Designing a minibinder against a GCN5 family acetyltransferase

The starting design is an 83-residue, three-helix minibinder aimed at a GCN5 family acetyltransferase from Gammaproteobacteria.

Target sequence: MIIRQVSLNDAEKLVALFHLLDTETAFMLFEPGERQLTAEQQRKQLSEFVDSNQQTMFVAENDAGEIAGFIVGVGGKMNRIRHSLYCVIGLRNSAQGKGIGRQLMTTLEAWASHHDFHRLELTVMAHNARARQLYTSAGFAEEGIKRDAMRVDGKYVDEIYMAKLLNANSAK

Starting design: SEARRDALYDLYWDQMEELVERRLDEDPDVSSAEVFSRALRFADEAAEEGDEDARRAANLAMFRFQIFYKEIYRRLLARVEAR

The binder's third helix makes most of the contact, laying Phe63, Ile67 and Phe68 against a largely nonpolar surface that includes the target's Phe49, Val74, Tyr86 and Val88. The other helices add contacts around the edge. Every structure here, and every verdict on binding, comes from computation rather than measurement. Replacements are always in the binder, and each design is compared with the current lead, initially the starting design.

1. What does Ser37Phe + Leu60Ala + Phe63His + Arg64Gln do? Ser37 touches the target's Gln36, Leu60 its Glu48, Phe63 its Phe49 and Val72, and Arg64 its Gly75 backbone. The design scores far below the lead and cannot be placed reliably. Polar histidine may suit the greasy surface poorly, though any of the replacements could contribute.

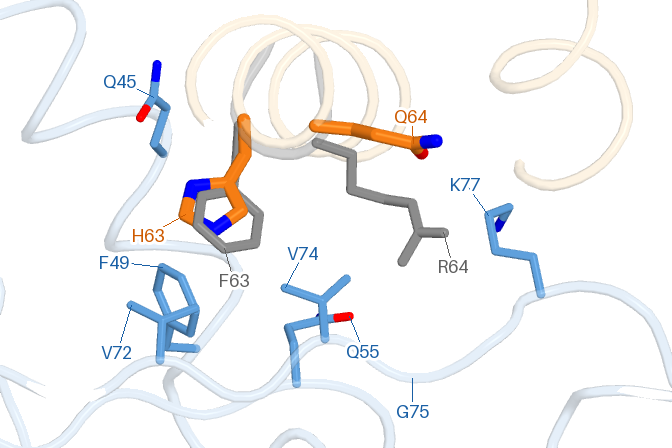
Phe63His and Arg64Gln overlaid on the lead's pose near target Phe49, Val74 and Gly75, with old side chains gray, new ones orange and target residues blue. Here and below, any dashes link polar atoms that lie close in one sampled model; the text counts only contacts that most of the models share.

2. How about Tyr9Gln + Phe63Tyr + Arg64Gln + Ile67Val? Tyr9 and Arg64 lean on the target's Lys77, while Phe63 and Ile67 share its Val74. Predicted binding is greatly reduced, with no dependable pose. Adding a hydroxyl and removing a methyl group could both spoil a close nonpolar fit.

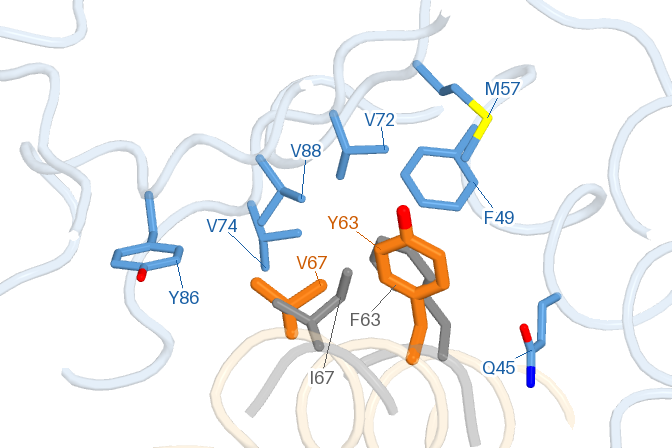
Phe63Tyr and Ile67Val beside target Phe49, Val74, Tyr86 and Val88.

3. What follows from Asp6Ala + Ser37Asp + Leu40Arg + Asn59Glu? Asp6 forms a salt bridge with the target's Lys77, Ser37 meets its Gln36, Leu40 grazes its Leu37, and Asn59 hydrogen-bonds to its Ser47 and Lys44 backbone. By the model, this design is far less likely to bind, and its position is uncertain. Possible causes include the lost salt bridge and a new acid near the target's Glu48.

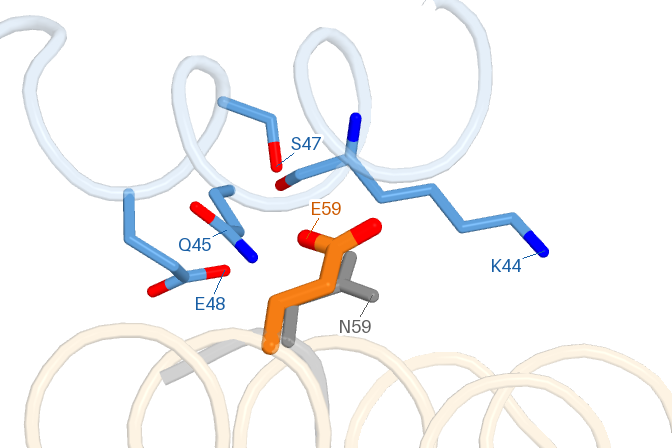
Asn59Glu overlaid on the lead's pose, near target Lys44, Ser47 and Glu48.

4. Where does Glu48Ser + Phe63Tyr + Lys70Arg + Glu71Ala take us? The binder's Glu48, Lys70 and Glu71 pair with the target's Lys44, Glu159 and Lys146 respectively, and Phe63 rests on its Phe49. Predicted affinity is much lower, and no convincing complex emerges. Lost charge pairs or the added hydroxyl could be responsible.

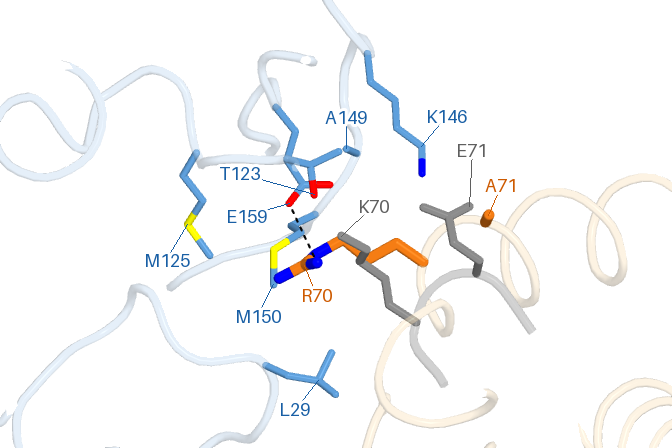
Lys70Arg and Glu71Ala near target Lys146, Met150 and Glu159.

5. Does Ser37Asn matter on its own? Serine lies against the target's Gln36. Predicted binding is essentially unchanged, so the lead stays. Asparagine hydrogen-bonds to the backbone of the target's Glu34 and Gln36, but the binder's Ser32 loses its bond to Glu34, perhaps an even trade.

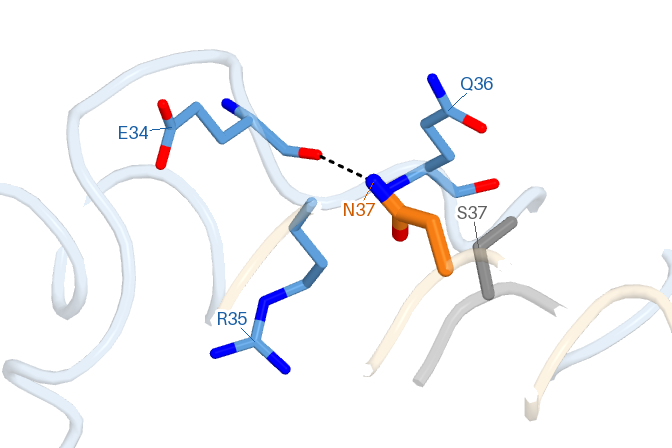
Ser37Asn beside target Glu34, Arg35 and Gln36.

6. What happens with Tyr69Phe, which removes a hydroxyl from a ring touching the target's Phe30? The design scores above the starting one and becomes the current lead. Phenylalanine keeps the same partner, so the contacts do not explain the gain. A purely nonpolar ring may simply suit this aromatic neighbor better.

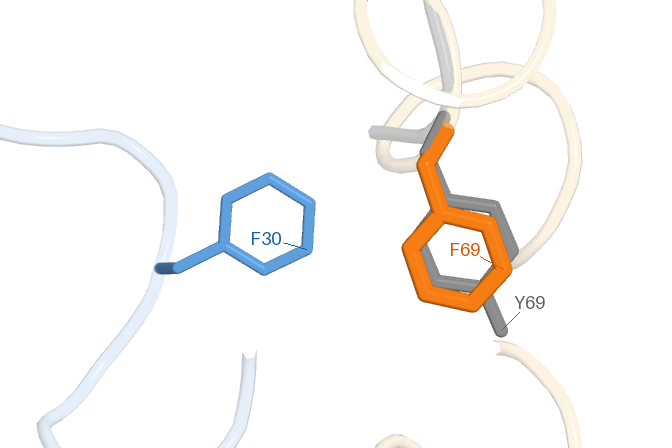
Tyr69Phe beside target Phe30.

7. And Met62Gln? Methionine lies along the target's Gln41, Lys44 and Gln45. Predicted affinity is about the same, and the replacement is not kept. Glutamine hydrogen-bonds to Gln45, while the binder's Asp44 loses its salt bridge to the target's Lys44. These polar surroundings seem to accept either flexible side chain.

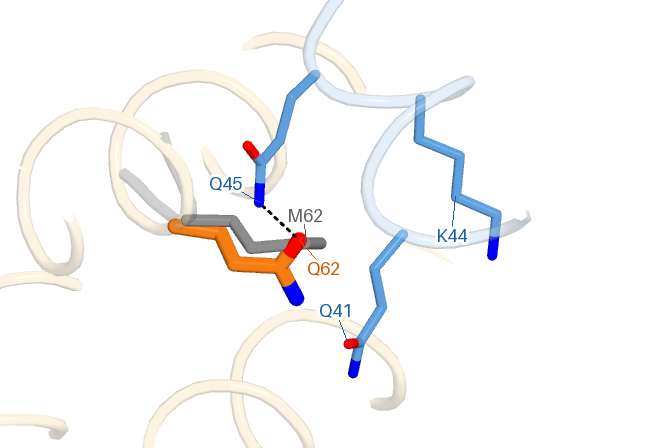
Met62Gln among target Gln41, Lys44 and Gln45.

8. What comes of Asp44Glu + Arg64Leu + Glu71Arg + Leu77Glu? Asp44 pairs with the target's Lys44, Arg64 touches its Val74, Gly75 and Lys77, and Glu71 pairs with its Lys146 but sits near its acidic Glu159. Leu77 has no lasting partner. Predicted binding is improved, and all four replacements enter the current lead. The pose shifts: Glu44 hydrogen-bonds to the target's Gln41, Leu64 meets its Phe49 and Val74, Arg71 bonds to its Tyr86 and touches Met150, and Glu77 reaches its Arg151. Added nonpolar contact and relief of charge repulsion may both help, but no single replacement can take the credit.

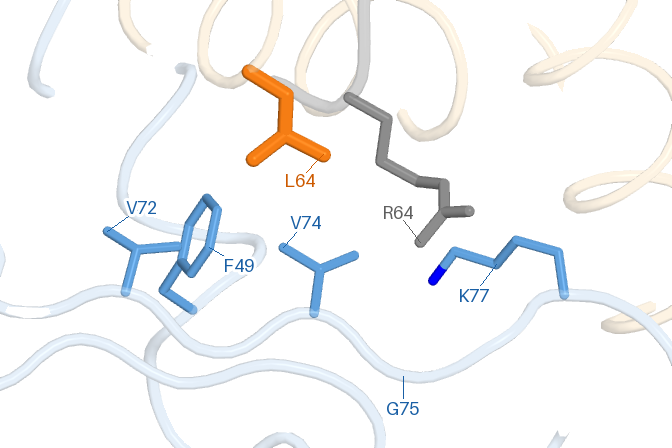
Arg64Leu near target Phe49, Val74, Gly75 and Lys77.

9. How does Arg56Tyr + Asn59Ser + Phe63His + Tyr73His fare? Arg56 pairs with the target's Glu48, Asn59 touches its Gln45, Phe63 now nestles among its Leu46, Phe49 and Met57, and Tyr73 meets its Leu29. It scores far below the lead, without a trustworthy pose. Losing a salt bridge while making nonpolar contacts more polar is a plausible cause.

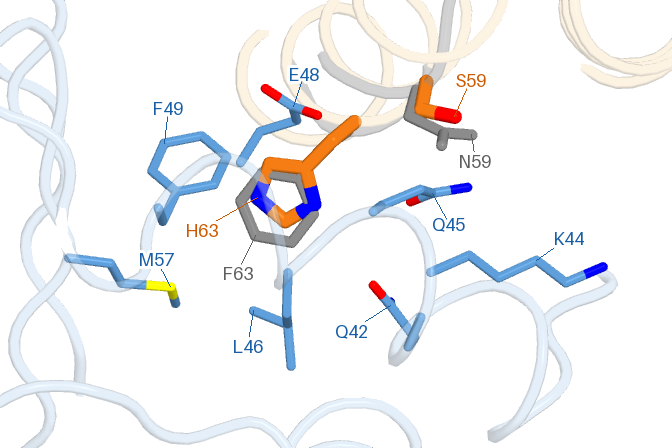
Phe63His and Asn59Ser overlaid on the lead's pose, near target Gln45, Leu46, Phe49 and Met57.

10. What about Leu60Glu + Leu64Arg + Tyr73Phe + Ala82Gly? Both leucines touch the target's Phe49, Tyr73 meets its Leu29, and Ala82 brushes its Tyr156. Predicted binding holds roughly level, and the lead stands. In a shifted pose, Glu60 pairs with the target's Lys77 and Arg64 regains its Gly75 backbone, while Phe73 and Gly82 make no steady contact. Polar contacts apparently can compensate here, so Leu64 is not indispensable.

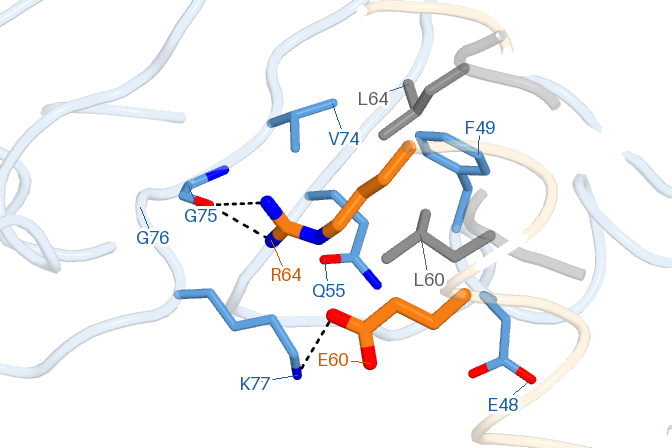
Leu64Arg and Leu60Glu near target Phe49, Gly75 and Lys77.

11. What is the effect of Leu60Tyr + Met62Tyr + Phe63Gln + Lys70Ser? Leu60 and Phe63 share the target's Phe49, Met62 touches its Gln45, and Lys70 its Leu29. The model finds binding far less likely and settles on no clear arrangement. Glutamine probably fills the ring's nonpolar niche badly, and the tyrosines may crowd it.

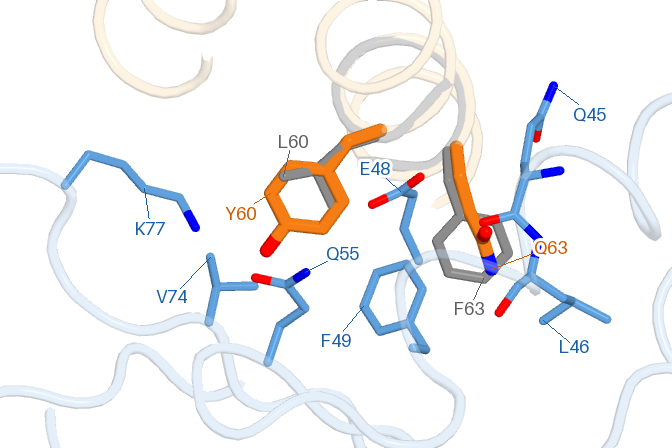
Phe63Gln and Leu60Tyr overlaid on the lead's pose, near target Leu46, Glu48 and Phe49.

12. What does Asn59Tyr do to a position resting against the target's Gln45? Predicted affinity is lower. Tyrosine touches the target's Lys44 instead, and the binder's Ser32, Ala33 and Phe69 lose contacts with the target's Leu29 and Phe30. Despite gains elsewhere, the larger ring may ease the binder away from that loop.

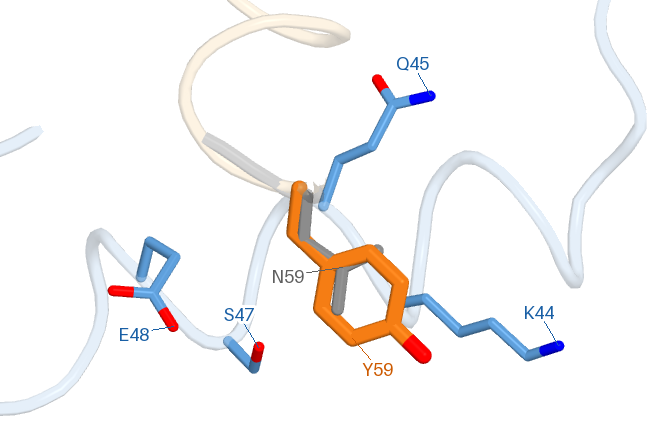
Asn59Tyr near target Lys44, Gln45 and Glu48.

13. How does Arg75Glu turn out? Arginine hydrogen-bonds to the target's Thr123, lies against its Met150 and pairs with its Glu159. Predicted binding is reduced. Glutamate still touches Met150, but loses the hydrogen bond and puts negative charge beside Glu159, most likely turning attraction into repulsion.

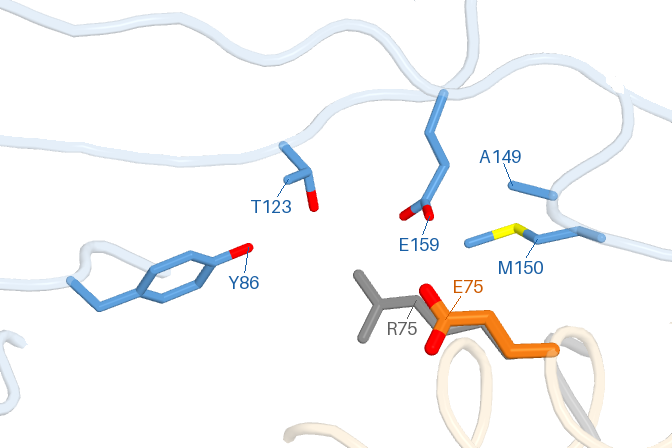
Arg75Glu beside target Thr123, Met150 and Glu159.

14. Does Leu40Ile register, given that leucine has no steady target partner? The design scores about level with the lead and is not adopted. Isoleucine finds no partner either, which probably explains the indifference, although the binder's Gln66 loses its hydrogen bond to the target's Gln45.

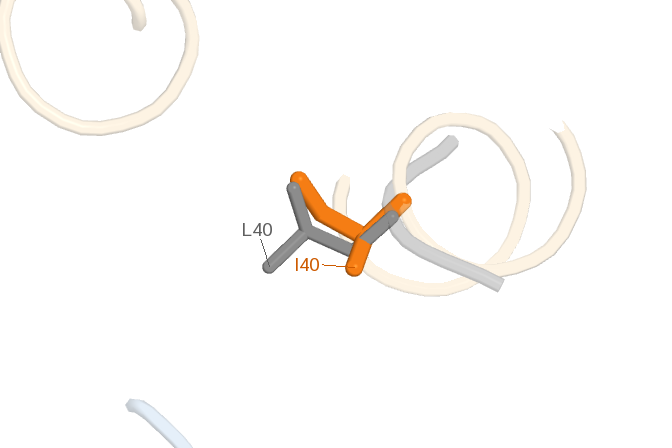
Leu40Ile, with no target residue close enough to draw.

15. What does Glu2Leu + Tyr9Pro + Ala33Lys + Glu77Arg bring? Glu2 hydrogen-bonds to the target's Gln54, Tyr9 touches its Lys77, Ala33 its Phe30 and Glu34, and Glu77 its Arg151. The design is less likely to bind, by the model. The pose shifts and Lys33 bonds to the target's Gly33 backbone, but the other three positions lose their partners. Proline may disturb the first helix, and Arg77 may be repelled by the target's Arg151.

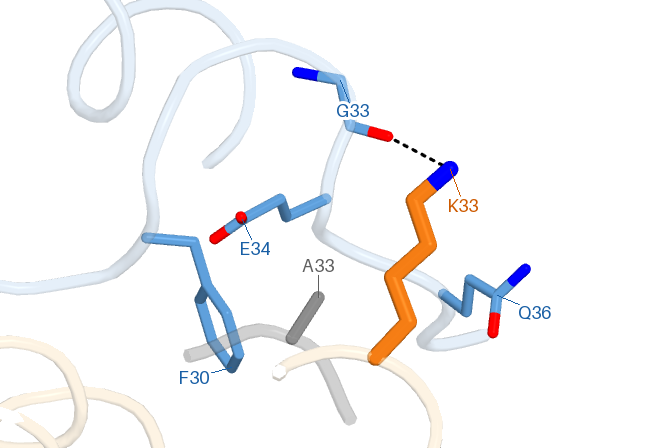
Ala33Lys near target Phe30, Gly33, Glu34 and Gln36.

16. What results from Met62Phe + Phe63Leu + Ile67Thr + Glu81Arg? Met62 touches the target's Gln45, Phe63 its Leu46 and Phe49, and Ile67 its Phe18, Phe70 and Val88, while Glu81 pairs with its Arg151. Predicted affinity is far lower, with no reliable placement. Smaller side chains may underfill the nonpolar center, and the charge reversal may add repulsion.

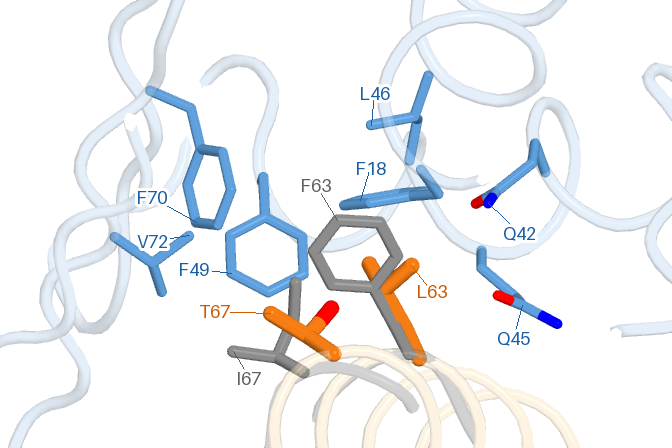
Phe63Leu and Ile67Thr overlaid on the lead's pose, near target Phe18, Leu46, Phe49 and Phe70.

The best design overall is design 8, which carries Asp44Glu + Arg64Leu + Tyr69Phe + Glu71Arg + Leu77Glu. It scores far above the start, and its interface is predicted with confidence.

Final design: SEARRDALYDLYWDQMEELVERRLDEDPDVSSAEVFSRALRFAEEAAEEGDEDARRAANLAMFLFQIFFKRIYRRLEARVEAR

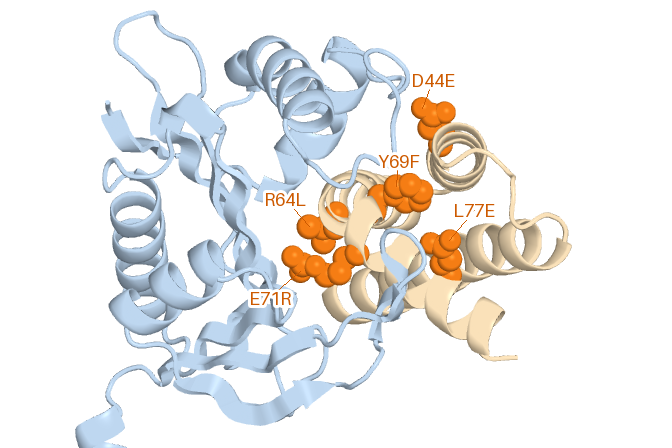
The final complex, with the target pale blue, the binder pale orange and side chains that differ from the start as orange spheres.

What, then, does this target want? The predictions favor a helix with large nonpolar side chains at its center: Phe63 against the target's Leu46, Phe49 and Met57, and Ile67 and Phe68 over its Phe18, Phe70, Tyr86 and Val88. Every design that replaces Phe63 scores far lower, although it is never replaced alone. Beside the target's Phe30, binder position 69 prefers phenylalanine to tyrosine.

Around that center, the predictions favor complementary charge. Arg75 facing the target's Glu159 has the most direct support, and the modelled complex also pairs Arg56 with the target's Glu48, Glu81 with its Arg151 and Asp6 with its Arg82. Binder positions 37, 40 and 62 tolerate the modest changes tried singly, and 60 and 64 accept either leucines or a glutamate and an arginine. The predictions argue against an acid at 75, tyrosine at 59 and, less directly, smaller or more polar side chains at 63 and 67.